Client: Which surface does this nanobody cover on its target, the GIY-YIG domain of uncharacterized protein 019R from Invertebrate iridescent virus 6?

The target sequence is KIGYIYAIENNLNDEVYIGSTLRTIEERFSEHKASARRRPTCTFHKFMSLHGIEHFKIIELKKIEVNSFFELQALEESYIRDYGSLNTI

The starting nanobody is QVQLVESGGGLVQPGGSLRLSCAASGSGGRLIEAGWYRQAPGEQRESVASMIGDSVTIYADSVKGRFTISRDNAKNTVALQMNSLKPEDTAVYYCHAIIHSSRRIYNYWGQGTQVTVSS

Predicted starting complex, target first:
Amino acid sequence: KIGYIYAIENNLNDEVYIGSTLRTIEERFSEHKASARRRPTCTFHKFMSLHGIEHFKIIELKKIEVNSFFELQALEESYIRDYGSLNTI
Amino acid sequence: QVQLVESGGGLVQPGGSLRLSCAASGSGGRLIEAGWYRQAPGEQRESVASMIGDSVTIYADSVKGRFTISRDNAKNTVALQMNSLKPEDTAVYYCHAIIHSSRRIYNYWGQGTQVTVSS
């Protein structure tokens, strides 16, 4: 399977959200934006909703072949621990 | 701006070893990831080895146990030790870095260094 690790940056500060997906990062970004509009329950979606989704951009950090979804999640956690400042609630 | 310069490529016999080095210079930010990619003729560029931050390493299955990535933060260098080289390792090897600076995340690439494994 091909998985992706991505970052979502913004033009307001140096905070970053880290995520992963087995789909395209563009599809995943659309899901984040929809959540921020309709149901902003986590810190990241609340931040997007408060400041406006147009201030955010998604960027690919890693494209990697993985054997399972759990392998991708483990890799994602490595990035979150050091760089996912908007991932903590 | 960050500039990446590779060195250490060359011609080597099967079973031999090479050590690639990548030096980074210029204005930097916070390093997210550094690593090595390779591209053989007619193939897509593929990830070979990466280091996330200071501790987590990722290797392509084809190089596990033979290649080792390391980083010297004092010298701003990333190295790839390549042992037990095979003809299939022949490719141009590229240094790669992802850096977070001034609210933006940037990808930087070196110009590449040729590695040829042949008798």

Consultant: It covers a helix face and the strands and loops beside it. CDR1 and CDR2 lie along the target's stretch from Leu75 to Tyr83 and reach Lys62, while CDR3 meets the strands bearing Glu9 and Ile59 and the loop from Asn11 to Asp14. Numbering is sequential along each chain, with no antibody scheme. All structures and binding changes here are computed, not measured.

Client: With the starting design as the reference, what does Ile105→Val in CDR3 do?

Consultant: Computed binding goes down. Valine keeps the backbone hydrogen bond to the target's Glu9 and the packing on Ile59, but no longer reaches Val16. It is one carbon shorter and probably fills this hydrophobic patch less well.

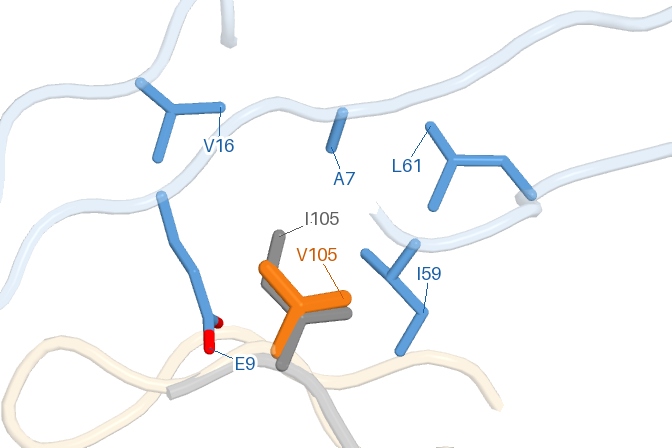
Ile105→Val near target Glu9, Val16 and Ile59, with the old side chain gray, the new one orange and target residues blue. Dashes in these pictures mark polar contacts in a single prediction; a bond that most other predictions lack is treated as absent in the text.

Client: What about Glu33→Ser + His100→Arg?

Consultant: The pair is predicted to destabilize the complex severely. In the reference, Glu33 of CDR1 forms a salt bridge with the target's Lys62 and a hydrogen bond with Tyr79, while His100 of CDR3 rests on Asp14. The mutant has no reliable modelled placement, so its contacts are unknown. Losing the salt bridge is a plausible cause, but the edits cannot be separated.

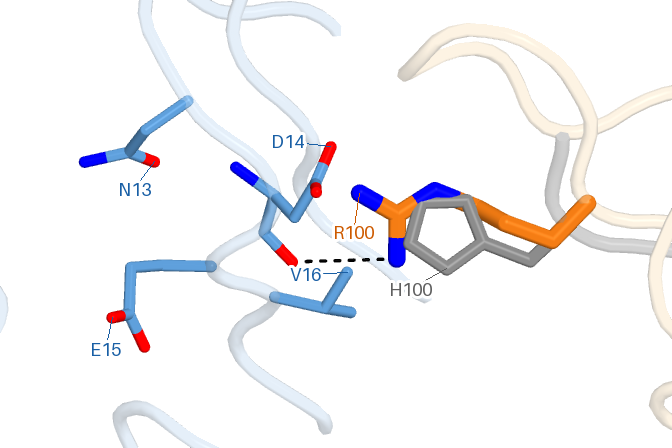
His100→Arg beside target Asn13, Asp14 and Val16.

Client: And Ile98→Phe in CDR3?

Consultant: Computed binding holds steady. Both side chains pack against the target's Leu61, which suggests room for either a branched or an aromatic hydrophobic group. Ile98 stays.

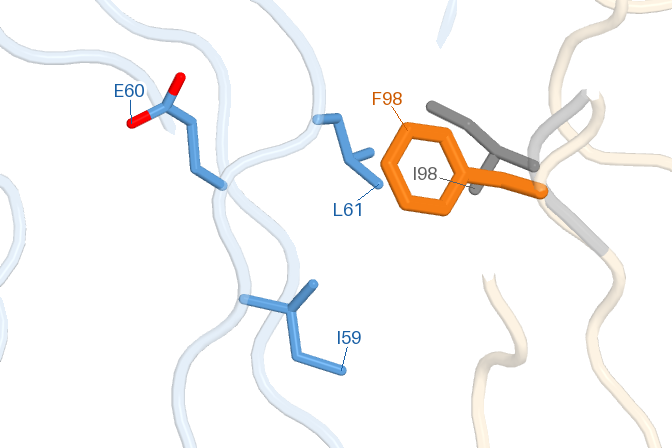
Ile98→Phe near target Ile59, Glu60 and Leu61.

Client: How does Arg30→Lys in CDR1 fare?

Consultant: It leaves predicted stability about the same. Lysine still lies against the target's Tyr83 but lacks arginine's hydrogen bond to the Asp82 backbone, so that bond appears dispensable. The reference keeps arginine.

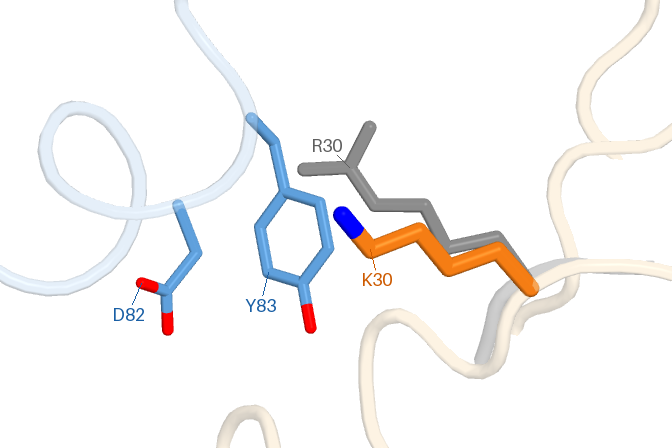
Arg30→Lys beside target Asp82 and Tyr83.

Client: What happens with Ser50→Gly in CDR2?

Consultant: Computed binding goes up, and this mutant becomes the reference. Serine hydrogen-bonds to the target's Lys62, whereas glycine hardly reaches it. Elsewhere, the binder's Gln44 and Asp61 gain hydrogen bonds to target Lys63 and Asn67, although Asp61 also nears the like-charged Glu71 and Val56 leaves Ser78. Removing the side chain may let the nanobody settle differently, in a way that outweighs the lost bond.

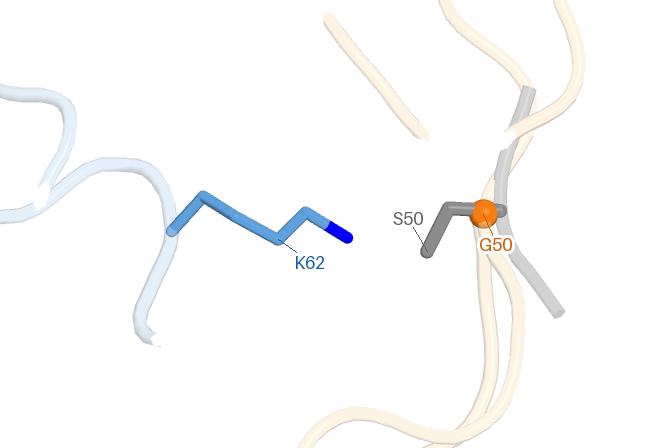
Ser50→Gly next to target Lys62.

Client: And Ile58→Tyr, also in CDR2?

Consultant: This edit is predicted to destabilize the complex. Isoleucine packs on the target's Leu75, and tyrosine contacts Ile64 as well, but the binder's Asp61 and Arg103 lose hydrogen bonds to Asn67 and the Asn11 backbone. The bulky ring may nudge the nanobody out of position despite the added packing.

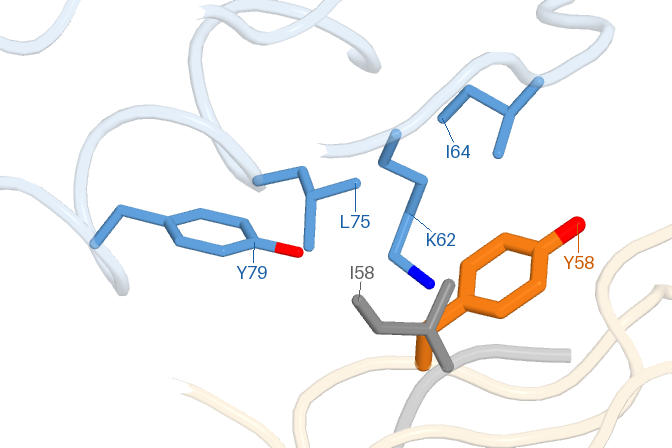
Ile58→Tyr among target Lys62, Ile64, Leu75 and Tyr79.

Client: What does Gly50→Ser + Ile58→Val give?

Consultant: Computed binding goes down. Serine regains its bond to the target's Lys62, but the bonds to Lys63 and Asn67 disappear, and valine only grazes Ile64 and Leu75. Restoring serine undoes an earlier gain and could explain the drop alone, so valine's share is uncertain.

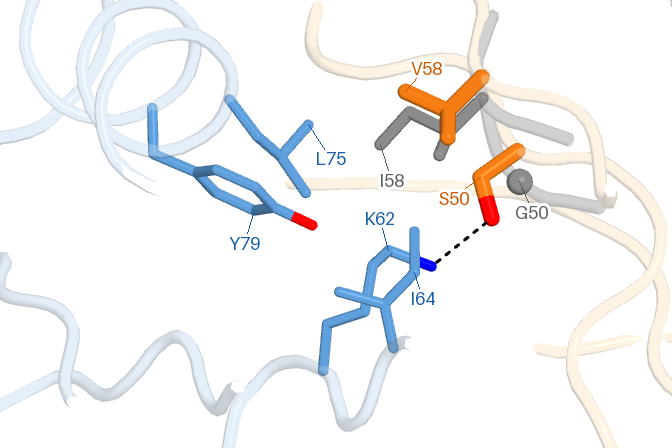
Gly50→Ser + Ile58→Val near target Lys62, Ile64 and Leu75.

Client: What about Ser102→Phe in CDR3?

Consultant: The prediction is essentially unchanged. Serine and phenylalanine both just brush the target's Asp14, so the ring seems to find little to pack against. Ser102 remains.

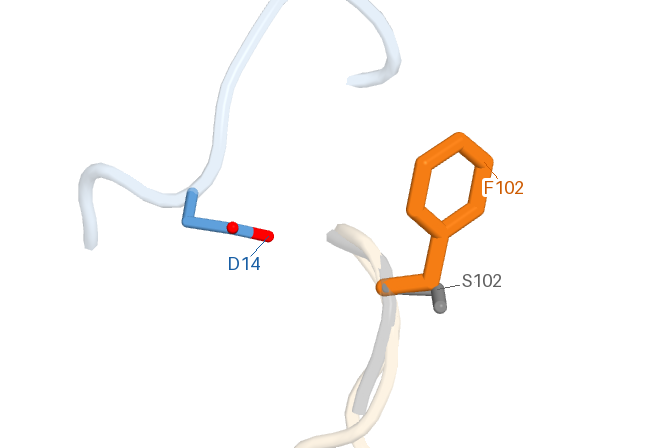
Ser102→Phe near target Asp14.

Client: And its neighbor, Arg103→Phe?

Consultant: Computed binding stays level, so the reference stands. Arginine lies along target Leu12, Asn13 and Asp14 and hydrogen-bonds to the Asn11 backbone. Phenylalanine trades that bond for packing on Asn11 and keeps the bond from its own backbone to Asp14. Covering this loop apparently needs no positive charge.

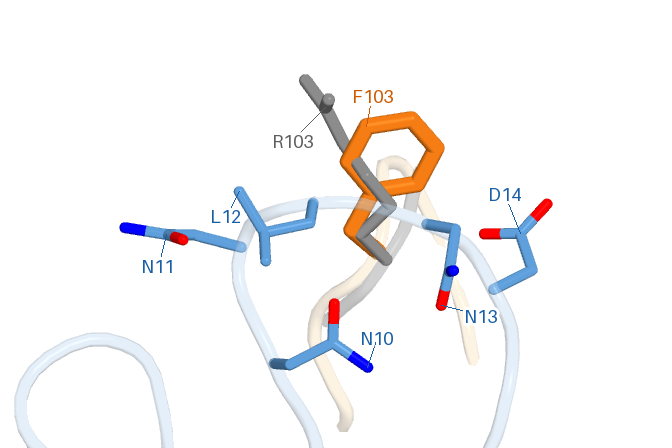
Arg103→Phe against the target loop from Asn11 to Asp14.

Client: How does Asn107→His in CDR3 turn out?

Consultant: It is predicted to stabilize the complex and is carried into the reference. Asparagine hydrogen-bonds to the backbone of the target's Glu60. Histidine keeps that bond and adds packing on Ile59 and Leu61, so its polar ring likely suits a strand offering both backbone partners and hydrophobic side chains. The binder's Asp61 also loses its bond to Asn67 and moves clear of Glu71.

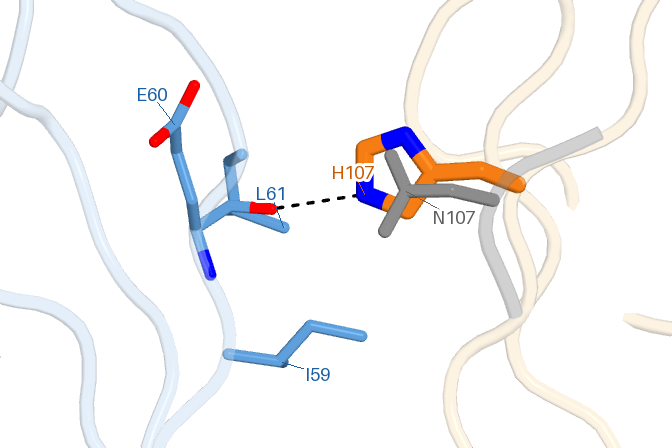
Asn107→His beside target Ile59, Glu60 and Leu61.

Client: What does Leu31→Phe do in CDR1?

Consultant: It makes no real difference to computed binding. Either residue hydrogen-bonds to the target's Tyr83 through its own backbone, which probably explains why the side chain matters little. Leucine stays.

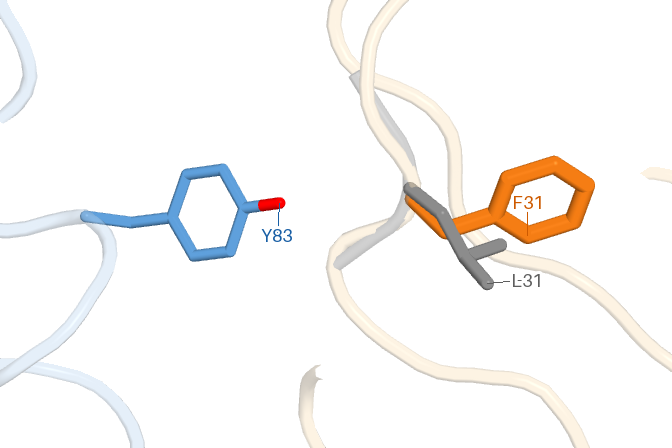
Leu31→Phe near target Tyr83.

Client: And Arg103→Lys?

Consultant: Predicted stability is much the same. Lysine preserves the packing on target Asn11, Leu12 and Asn13 and the backbone bond to Asp14. It also bonds to the Asn11 backbone, which arginine does not in this reference, but to no evident benefit.

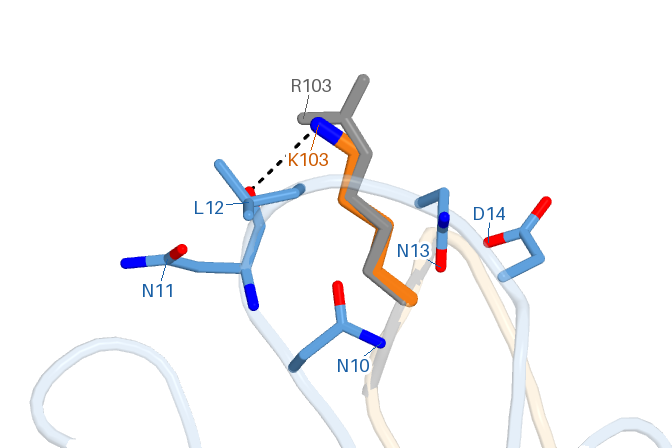
Arg103→Lys along target Asn11, Leu12, Asn13 and Asp14.

Client: What about Arg103→Tyr?

Consultant: Computed binding again holds, and arginine is retained. Tyrosine keeps the backbone bond and extends the packing to the target's Asp14. The loop seems to accept long charged chains and flat rings alike.

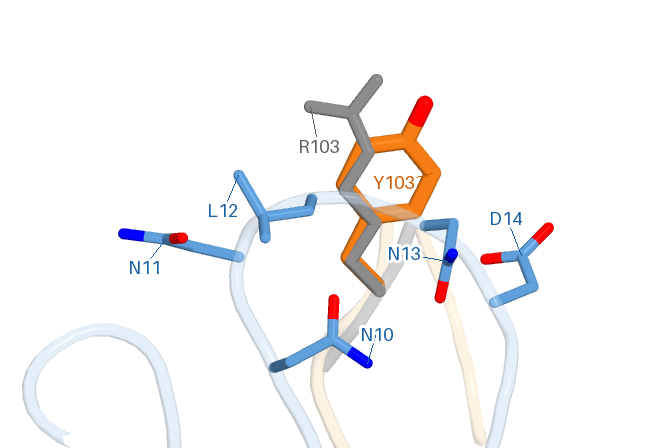
Arg103→Tyr along the target loop from Asn11 to Asp14.

Client: What comes of Arg103→Phe + Tyr106→Arg in CDR3?

Consultant: Computed binding goes up, and both edits enter the reference. Phe103 spreads over target Asn11 through Asp14, though without the backbone bond to Asp14. Position 106 has no lasting target contact as tyrosine or arginine, so the contacts do not explain the gain. Phe103 alone is neutral in an earlier reference, which hints at a role for Arg106, but no mutant isolates it.

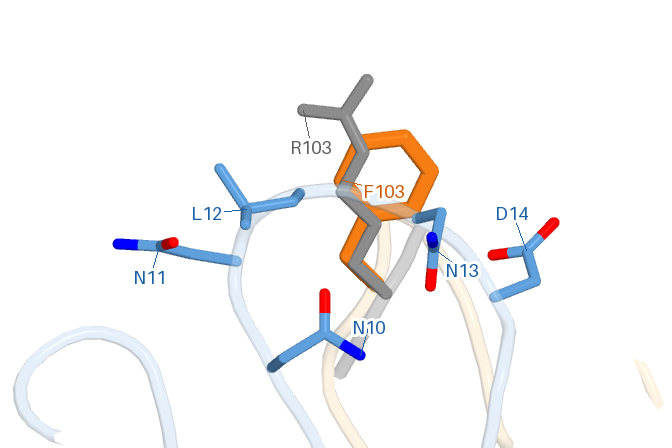
Arg103→Phe over target Asn11, Leu12, Asn13 and Asp14.

Client: And Asp54→Lys in CDR2?

Consultant: The charge reversal has no clear effect on predicted stability. Aspartate makes no persistent target contact, and lysine only skims the target's Asp82, probably too loosely for the opposite charges to help. Asp54 is kept.

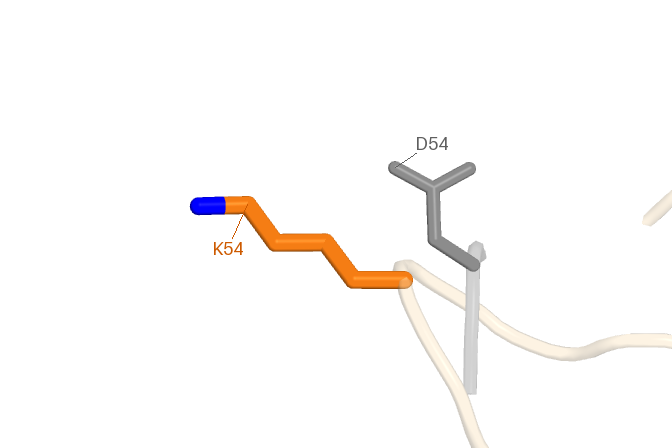
Asp54→Lys, with no target residue close enough to be drawn.

Client: How about Val56→Thr in CDR2?

Consultant: Computed binding is about even, so valine stays. The similarly shaped threonine keeps the packing on the target's Ser78 and adds a hydrogen bond to Arg81. That bond may merely replace bonds to water.

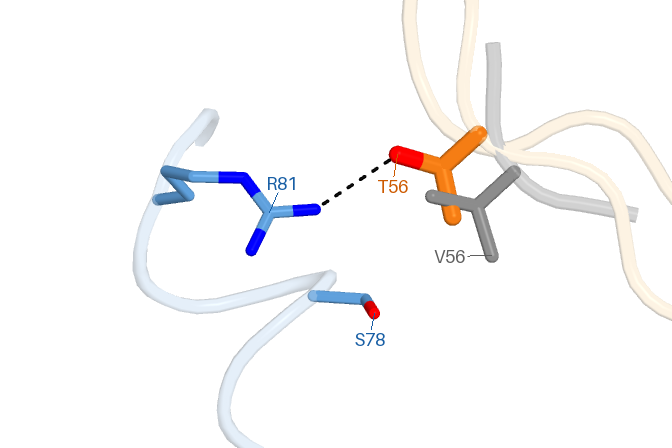
Val56→Thr beside target Ser78 and Arg81.

Client: Which design comes out best overall?

Consultant: The one carrying Ser50→Gly + Arg103→Phe + Tyr106→Arg + Asn107→His. Its computed binding is far above that of the starting design, and its interface is modelled with confidence.

Its sequence is QVQLVESGGGLVQPGGSLRLSCAASGSGGRLIEAGWYRQAPGEQRESVAGMIGDSVTIYADSVKGRFTISRDNAKNTVALQMNSLKPEDTAVYYCHAIIHSSFRIRHYWGQGTQVTVSS

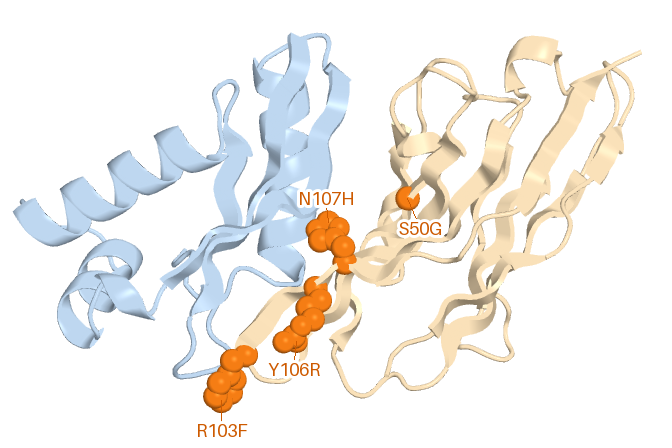
The whole final complex, with the target pale blue, the binder pale orange and side chains that differ from the start as orange spheres.

Client: So what does this target want from a binder?

Consultant: Along the strands, the predictions favor hydrophobic cover paired with backbone hydrogen bonds: the binder's Ile105 on target Val16 and Ile59, His107 on Ile59 through Leu61, and isoleucine or phenylalanine at 98 on Leu61. Around the helix, the best model places binder Ile32, Ile52 and Ile58 against target Tyr83, Tyr79 and Leu75. The target's Lys62 pairs with binder Glu33 and Ser47, and its Glu9 with binder Arg104, although none of those three binder residues is varied alone.

The predictions also favor glycine over serine at binder position 50, and Phe103 together with Arg106, while 103 by itself accepts long basic or aromatic side chains. Positions 30, 31, 54, 56 and 102 tolerate the replacements tried. The changes to avoid, by these predictions, are shortening Ile105 to valine, enlarging Ile58 to tyrosine and, above all, combining Glu33→Ser with His100→Arg.